The target is a bacterial PqqD family protein.

Target sequence: MKRKESFLLQQVGDENLLVPIGAQVMDTNGIITLNASAVLIWEQLVEEKTEAELAAGLVERFDVGHDRAVADVRTFIGELRENGLLA

Starting antibody Fv, numbered sequentially along each chain (H: heavy, L: light; target residues carry no prefix): VH: EVQLQQSGAELVKPGASVKLSCTASGFTILSSPMHWVKQRPEQGLEWIGRINPDNGETKYDPKFQGKATITADTSSNSAYLQLSSLTSEDTAVYYCSRESFIGGPLYWGQGTLVTVSA VL: DIQMTQSPSSLSASLGGKVTITCKASQDISFKLAWYQHKPGKGPRLLIHYASTLRPGIPSRFSGSGSGRDYSFSISNLEPEDIATYYCLQERDLYTFGGGTKLEIK

Structure prediction before any mutation:
């Protein structure tokens, strides 16, 4: 799975914002915010990644067990898909 | 599916303490903050505080400092709210909530009624 | 800390009509405001995030706007299921709910 390229990640103050650009402006209900964990995974999705690869990033950052990291990855990917953020 | 299951209703005496639990399924709490919210009849919603499970950091509304203590237990996938020195003003429904990765509090528990009565 | 003033405290409106609820912050909150629907026996439901961004699955008859300290929330084409209490939540510095608005359909 891979992120859409039609969103620009901007930091405004302490907020992380996904701003639609180009044709995506027509298909998006507004600006989307990401928390710190979401930014971490979003930046990895510039390239094609598996759940296992994304989970490894969470294990390294948060000192969490692999099964728990996979569960959080699945939840996050579900939120990305629901919001139309995956290619 | 993402669900938050809260512990059952409590009937407690003034001056006592109570500890409420909130257990997550379908995800862990380690990657997103967990919040606690109070709802008294006729008073609306009040934010109590949150915990960041990845580092244990807590933040509280000043009105609840000294009243509320929020903890998390990664082994049980749970967050807890302890309320101390209970008074009738603490009679309320207490909700837990987890932040979505894409925004603020999105997932909510069913609420736990605490009744403080002599 | 940031205080939120939500107006009005209650509303009565007709089916198919439109209502508007406002929230004013004690200081600039830079769009860091959410709108929630709350019905008895259930947890709150997030409708609008970052002042104006509609959550997936929420009908487009719900909308939000504003900037700085002043924010508005509207429901058009009112339906019976919209009977609820509505809250704003500022997220700029800690978290503060508005006082709520009870909506009734007459």
């Amino acid at each position: 799975m891979k992120r859409k390229e039609s969103f620009l990640l901007q930091q405004v103050g302490d907020e992380n914002l996904l701003v639609p650009i180009g044709a995506q402006v027509m298909d998006t209900n507004g600006i989307i915010t990401l928390n710190a964990s979401a930014v971490l995974i979003w930046e990895q999705l510039v390239e094609e990644k598996t759940e296992a690869e994304l989970a490894a990033g969470l294990v390294e950052r948060f000192d969490v067990g692999h099964d728990r990291a996979v569960a959080d990855v699945r939840t996050f990917i579900g939120e990305l898909r629901e919001n139309g953020l995956l290619a | 599916e993402v669900q938050l299951q809260q512990s059952g209703a409590e009937l407690v005496k003034p001056g006592a303490s109570v500890k409420l639990s909130c257990t997550a399924s379908g995800f862990t709490i380690l990657s997103s903050p967990m919040h606690w919210v109070k709802q008294r009849p006729e008073q609306g919603l009040e934010w109590i505080g949150r915990i960041n499970p990845d580092n244990g950091e807590t933040k509280y509304d000043p009105k609840f400092q000294g009243k509320a203590t929020i903890t998390a237990d990664t082994s049980s996938n749970s967050a807890y709210l302890q309320l101390s020195s209970l008074t009738s003003e603490d009679t309320a429904v207490y909700y837990c909530s987890r932040e979505s990765f894409i925004g603020g509090p999105l997932y909510w528990g069913q609420g736990t009624l605490v009744t403080v009565s002599a | 800390d940031i205080q939120m003033t939500q107006s009005p405290s209650s509303l009565s409106a007709s089916l198919g009509g439109k209502v508007t609820i406002t929230c004013k912050a004690s200081q600039d909150i830079s769009f860091k405001l959410a709108w929630y629907q709350h019905k008895p026996g259930k947890g709150p439901r997030l409708l609008i995030h970052y002042a104006s961004t509609l959550r997936p699955g929420i009908p487009s008859r719900f909308s939000g706007s504003g900037s700085g300290r002043d924010y508005s929330f509207s429901i058009s084409n009112l339906e019976p299921e919209d009977i609820a209490t509505y809250y704003c939540l500022q997220e700029r510095d800690l978290y503060t709910f508005g006082g709520g608005t009870k909506l009734e359909i007459k």

All structures and binding effects described here were computed, not measured in a laboratory.

## Mutant 1: L:T53A

L:T53, in CDR-L2, lay against target loop residues G30 and I31 and hydrogen-bonded to the I31 backbone. Bearing the L:T53A replacement, the binder was predicted to bind less strongly than the starting design, which remained the reference. No reliable pose emerged, but alanine lacks a hydroxyl, so the missing hydrogen bond was a plausible cause.

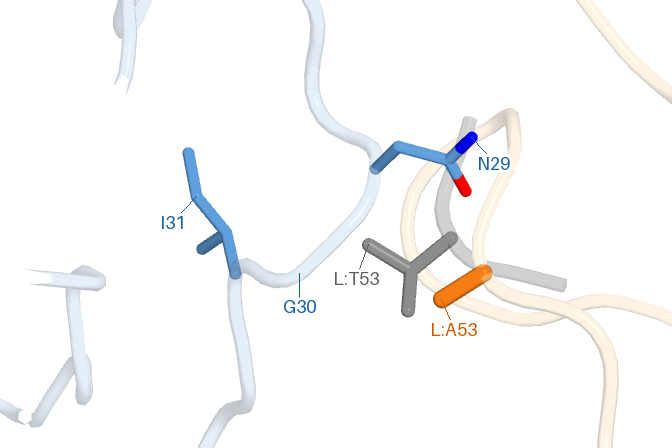
L:T53A near N29, G30 and I31, with the old side chain gray, the new one orange and target residues blue. Only one of the repeated predictions is pictured each time, with dashes for its possible hydrogen bonds; the text goes by what most predictions agree on, which may be fewer bonds.

## Mutant 2: H:T28S, L:T53N

H:T28, in CDR-H1, touched R68 and hydrogen-bonded to D72 through both backbone and side chain, while L:T53 held G30 and I31. Once both replacements were introduced, the modelled interaction persisted about unaltered, and the reference stood. Serine lost only the side-chain bond to D72. Asparagine gave up the packing but still bonded to the I31 backbone, perhaps the more important job.

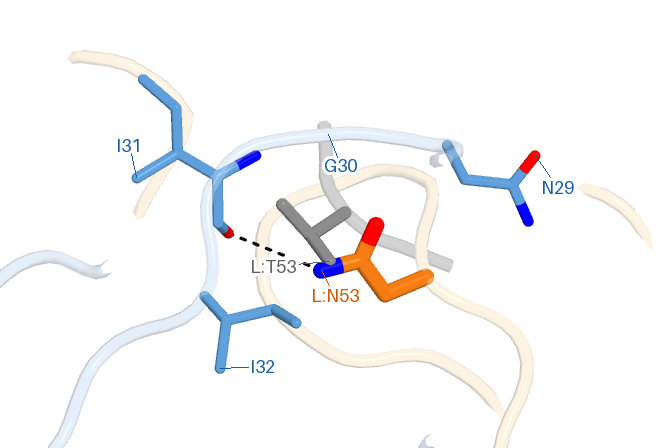
L:T53N beside target residues N29 to I32.

## Mutant 3: H:S31Y, H:F101Y

H:S31, in CDR-H1, hydrogen-bonded to S37 and D72. H:F101, in CDR-H3, nestled among helical residues S37, A38, T75, F76 and E79, its backbone bonding to N35 and E79. For this binder, the pair was predicted to be roughly binding-neutral and was not kept. H:Y101 reproduced the phenylalanine's contacts, while H:Y31 traded the D72 bond for possibly compensating packing on F62.

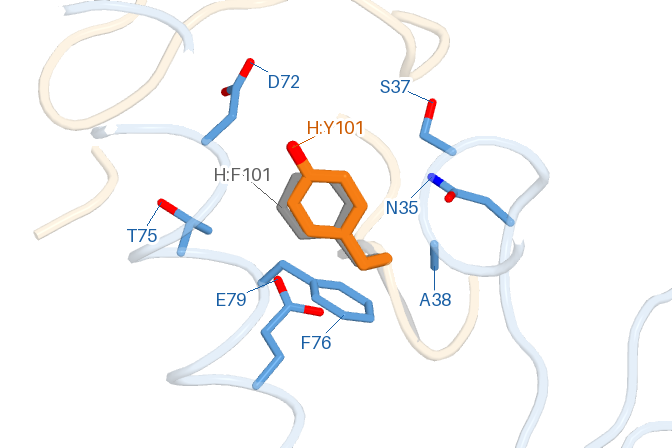
H:F101Y among N35, S37, A38, D72, T75, F76 and E79.

## Mutant 4: H:G26L, H:S100D, H:F101H

The backbone of H:G26, in CDR-H1, bonded to T75, H:S100 grazed N35 and E79, and H:F101 sat between the helices. Together, the replacements seemed to diminish predicted affinity and were dropped. The pose was too uncertain to interpret. Aspartate might have repelled E79, histidine might have packed poorly, or leucine might have strained the loop; none was tested alone.

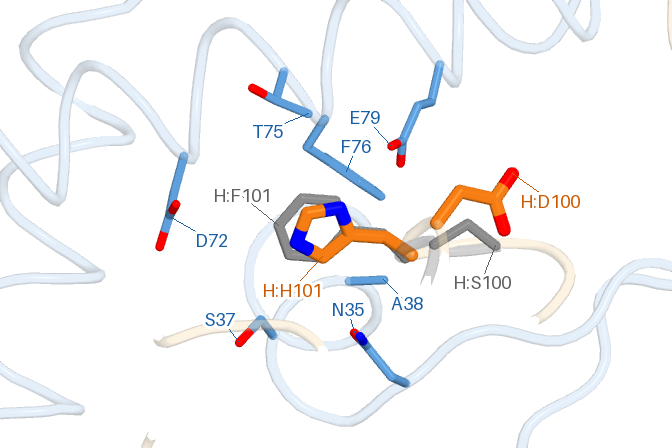
H:F101H and H:S100D near N35, S37, F76 and E79.

## Mutant 5: L:T53N

The threonine contacting G30 and I31 was now replaced by asparagine alone. With L:T53N, the complex was expected to form about as readily, leaving the reference in place. The bond to the I31 backbone again survived without the packing, suggesting that an amide could stand in for the hydroxyl.

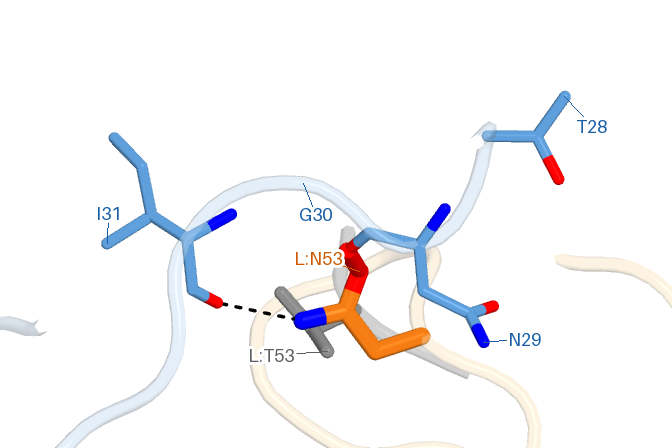
L:T53N beside target residues T28 to I31.

## Mutant 6: H:G26A, H:L30V, L:S52R

H:G26 bonded to T75, H:L30 in CDR-H1 rested on V64, and L:S52 in CDR-L2 brushed N29. By prediction, these replacements probably made little difference to binding, and none was retained. Alanine lost the T75 bond and only skimmed A71, valine still reached V64, and arginine remained marginal at N29. The T75 bond thus appeared dispensable in this combination.

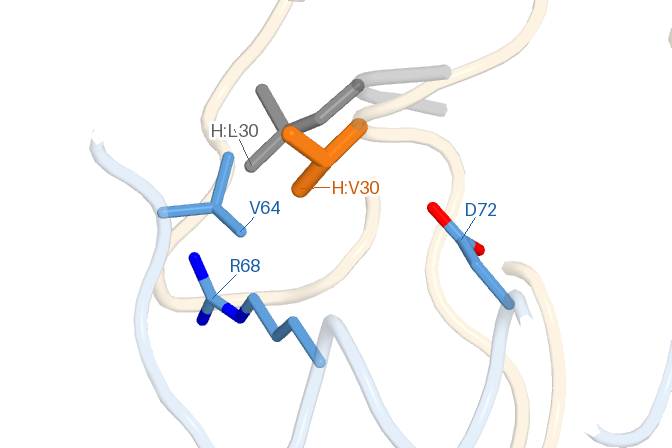
H:L30V near V64, R68 and D72.

## Mutant 7: H:I102S

H:I102, in CDR-H3, packed against I32, L34, E79, L80 and N83, with a backbone bond to E79. Bearing H:I102S, the binder was predicted to bind with about unchanged strength, so the reference stayed. Serine abandoned that patch and hydrogen-bonded to T33. H:F101 shifted from S37 and T75 toward I32, H:R98 gained a salt bridge with E79, and H:S100 bonded to N35. New polar contacts may have offset the lost packing.

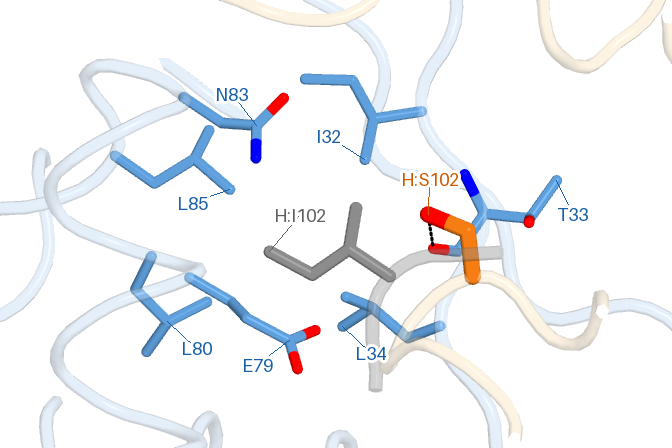
H:I102S near I32, T33, L34, E79, L80 and N83.

## Mutant 8: L:T53L

Leucine took the place of the threonine that touched G30 and bonded to I31. Once L:T53L was introduced, the predicted interaction weakened, and the mutant was discarded. No dependable pose was obtained. Leucine, like alanine, cannot hydrogen-bond through its side chain, whereas the tolerated asparagine can, so polarity seemed to matter more than size.

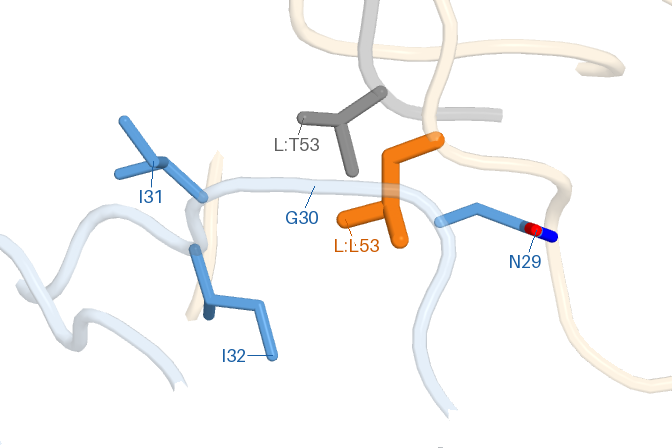
L:T53L beside target residues N29 to I32.

## Mutant 9: H:L30Y, H:F101Y

H:L30 leaned on V64, and H:F101 occupied its site between the helices. For this binder, the two tyrosines were computed to be essentially binding-neutral and were not adopted. Both preserved their predecessors' contacts, although H:R98 lost its salt bridge with D72. Each site apparently had room for a hydroxyl-bearing ring.

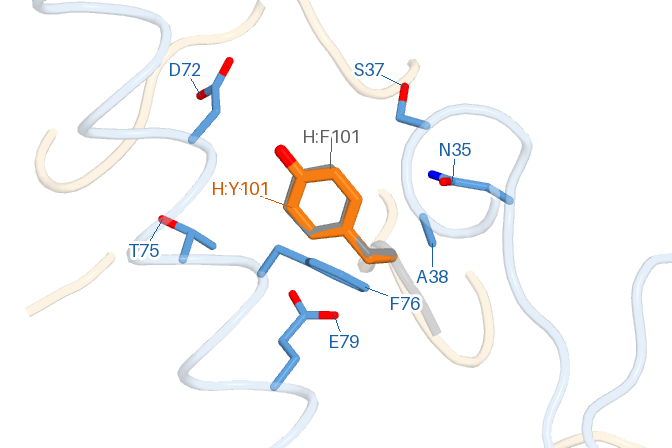
H:F101Y among N35, S37, A38, T75, F76 and E79.

## Mutant 10: H:D54V

H:D54, in CDR-H2, lay against F62. Its replacement by valine seemed to leave predicted affinity about intact, and the reference was unchanged. Although hydrophobic, valine made no lasting target contact, suggesting that the original packing contributed little in this background.

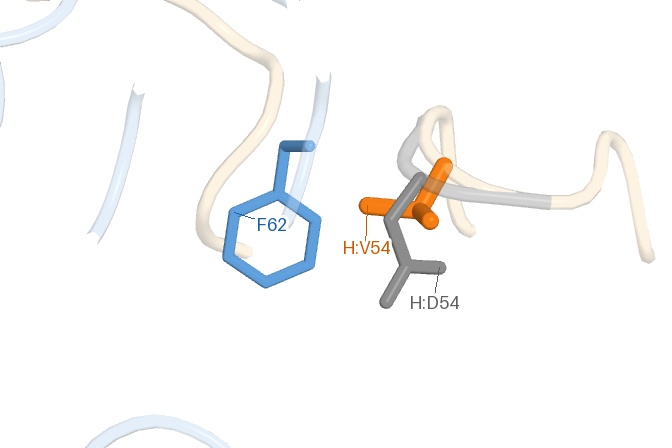
H:D54V near F62.

## Mutant 11: H:L30I, H:G103S

H:L30 touched V64, and H:G103, in CDR-H3, paired backbone to backbone with strand residue T33. With both replacements, the complex was expected to form more readily, and this mutant became the reference. Isoleucine packed on F62 instead of V64. Serine only grazed T33, but the H:I102 backbone now bonded there. Hydrophobic contact with the F62 ring might have helped, though neither replacement could be credited separately.

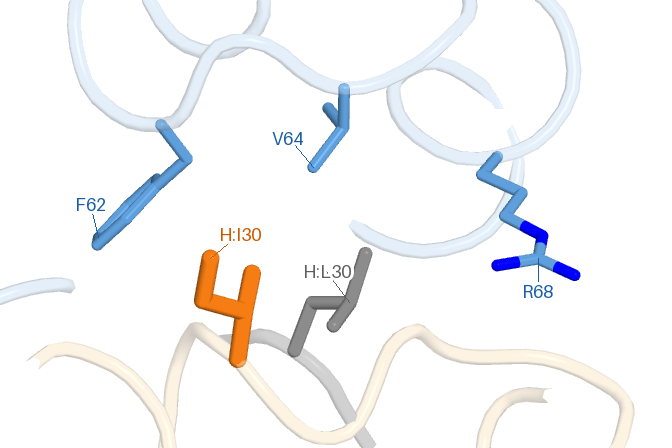
H:L30I near F62, V64 and R68.

## Mutant 12: H:I30T

The newly installed H:I30 packed on F62. According to the prediction, H:I30T probably impaired binding, so isoleucine stayed. Threonine merely brushed V64 and D72. H:S31 lost its bond to S37, and H:D54 lost both F62 and a salt bridge to R61 present in the reference, although L:L54 gained contact with N29. Threonine is branched like isoleucine but smaller and polar, suggesting that this position needed a nonpolar surface.

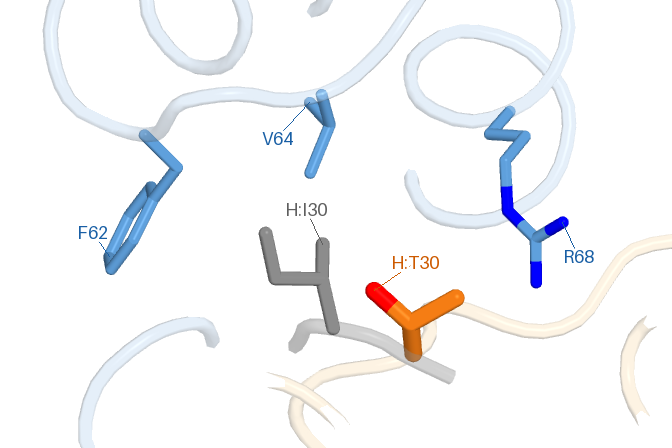
H:I30T near F62, V64 and R68.

## Mutant 13: H:F27M, H:I102V, L:R55K

H:F27, in CDR-H1, skimmed A71, D72 and T75. H:I102 packed on I32, E79, L80 and N83 and bonded to T33, while L:R55, in CDR-L2, formed a salt bridge with E82. Bearing these replacements, the binder was predicted to bind more strongly and became the reference. Methionine stayed peripheral, and lysine lost steady contact. Valine kept I32 and made backbone bonds to both T33 and E79, while framework residue L:H49 gained packing on T33. A smaller side chain may have seated CDR-H3 better, but its effect was not isolated.

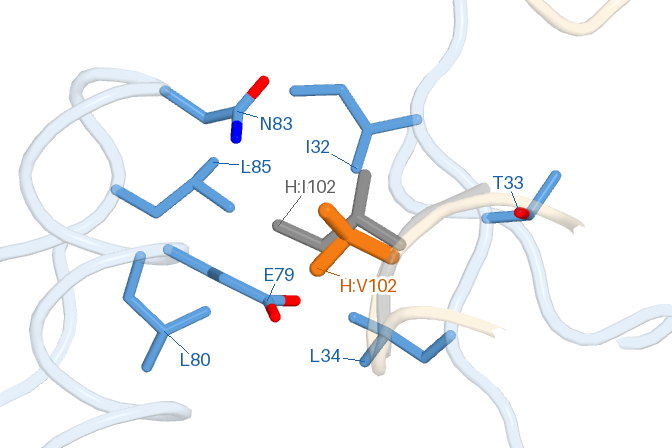
H:I102V near I32, T33, L34, E79, L80 and N83.

## Mutant 14: H:P105I

H:P105, in CDR-H3, had no persistent target contact. Once H:P105I was introduced, the modelled interaction strengthened, and this mutant took over as the reference. Isoleucine made no steady contact either, but H:V102 left I32 and T33 to pack on L34, F76 and E79. The effect was presumably indirect: removing proline's backbone constraint may have let the loop settle differently.

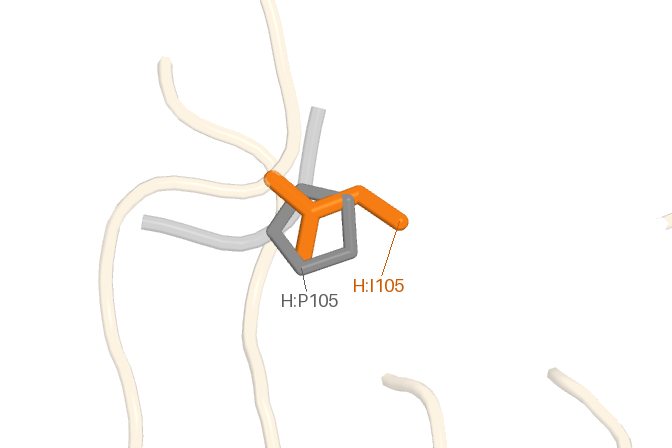
H:P105I, with no target residue close enough to be drawn.

## Mutant 15: H:G26S, H:S31R

H:G26 bonded to T75, while H:S31 bonded to S37 and D72 and now also touched F62. For this binder, the pair was predicted to hinder binding severely and was rejected. H:S26 lost contact, and H:R31 kept only F62. The H:I30 packing on F62, H:T28 packing on D72 and H:D54 bridge to R61 disappeared, despite new contacts elsewhere with D72, T33 and N29. Tyrosine had been tolerated at H:31 in an earlier background, so arginine's charge, rather than bulk alone, might have unsettled the loop; H:G26S may also have contributed.

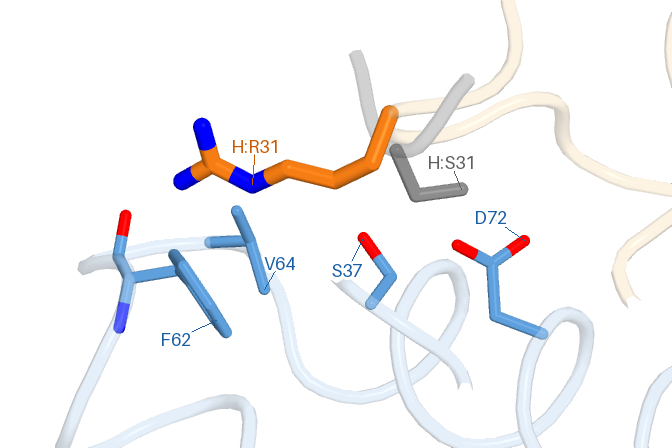
H:S31R near S37, F62, V64 and D72.

## Mutant 16: H:F101Y, L:H49S

H:F101 sat between the helices, now touching D72 too, and L:H49 rested on T33. These replacements seemed to leave predicted affinity largely intact and were not carried forward. Tyrosine hydrogen-bonded to D72 but left T75, and L:S49 lost T33, to which H:S103 gained a bond. H:T28 lost R68 and its side-chain bond to D72, and H:V102 lost F76. Gains and losses apparently balanced.

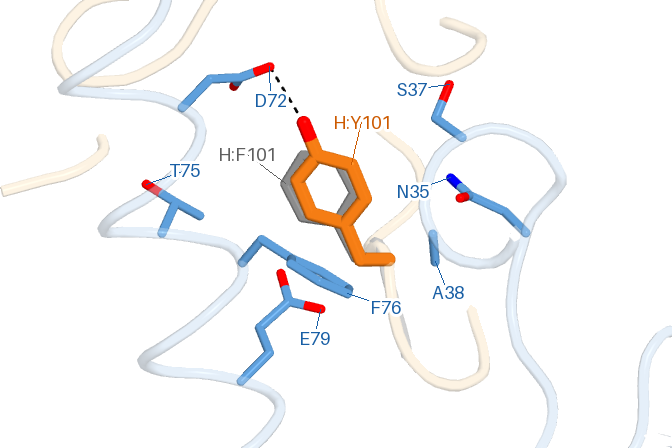
H:F101Y among N35, S37, A38, D72, T75, F76 and E79.

## Mutant 17: H:S31P, H:V102I

H:S31 engaged S37, F62 and D72; H:V102 packed on L34, F76, E79 and N83. With both replacements, the complex was expected to form far less readily, so the reference held. Proline retained only the backbone bond to S37, while H:I30 and H:D54 lost F62 and the R61 bridge broke. Isoleucine exchanged F76 and N83 for I32, L80 and a bond to T33. Since earlier references carried that isoleucine, distortion of CDR-H1 by proline was the likelier cause, though unproven.

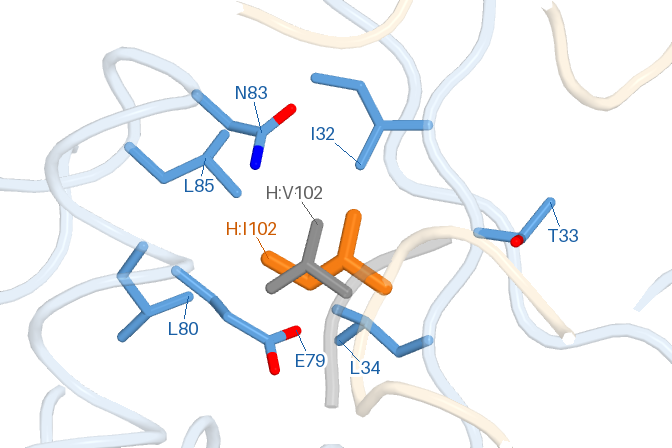
H:V102I near I32, T33, L34, E79, L80 and N83.

## Mutant 18: L:P56G

L:P56, in CDR-L2, rested against helical residues E82 and N83. Judging by the prediction, L:P56G probably impaired binding, and proline was retained. Glycine scarcely reached either residue, so losing the ring likely cost both packing surface and loop rigidity.

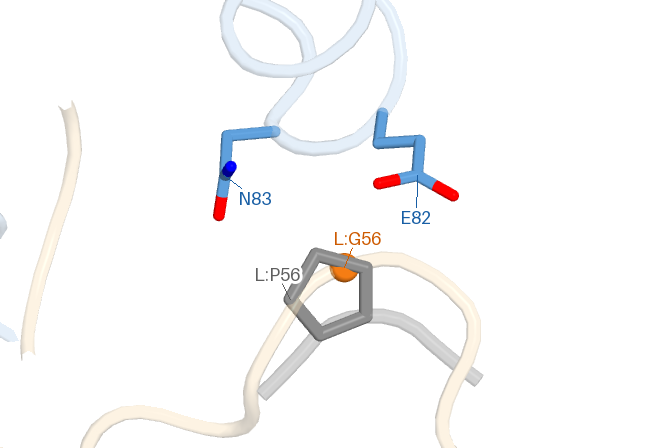
L:P56G beside E82 and N83.

## The resulting design

Mutant 14 was the best overall, carrying H:F27M, H:L30I, H:I102V, H:G103S, H:P105I and L:R55K. It had a confidently modelled interface and was predicted to bind far better than the starting design.

Final sequence: VH: EVQLQQSGAELVKPGASVKLSCTASGMTIISSPMHWVKQRPEQGLEWIGRINPDNGETKYDPKFQGKATITADTSSNSAYLQLSSLTSEDTAVYYCSRESFVSGILYWGQGTLVTVSA VL: DIQMTQSPSSLSASLGGKVTITCKASQDISFKLAWYQHKPGKGPRLLIHYASTLKPGIPSRFSGSGSGRDYSFSISNLEPEDIATYYCLQERDLYTFGGGTKLEIK

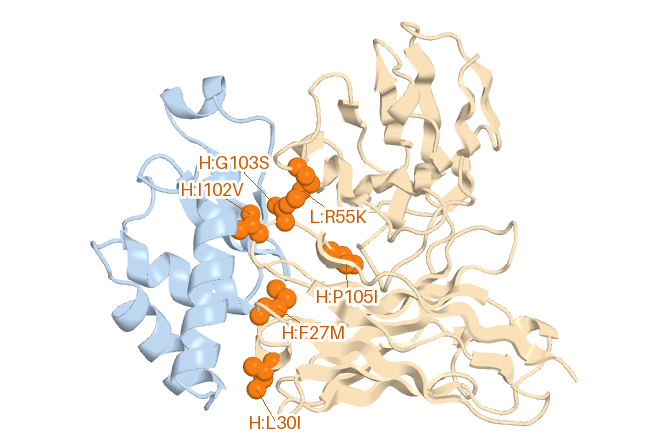
The final complex, with the target pale blue, the binder pale orange and side chains differing from the start as orange spheres.

In CDR-H3, the predictions favored phenylalanine or tyrosine at H:101 between the target's helices, with backbone bonds to N35 and E79. Valine at H:102 covered L34 and F76 in the best design, though the position was adaptable, and isoleucine was preferred to proline at H:105.

Near F62, they favored hydrophobic isoleucine at H:30 over threonine, alongside serine at H:31 bonding to S37 and D72. Combinations placing arginine or proline at H:31 were the ones most to avoid; like threonine at H:30, they cost the H:30 packing on F62 and the H:D54 bridge to R61.

On the light chain, the predictions favored proline over glycine at L:56, against E82 and N83, and a side chain at L:53 able to hydrogen-bond to the I31 backbone: threonine or asparagine rather than alanine or leucine.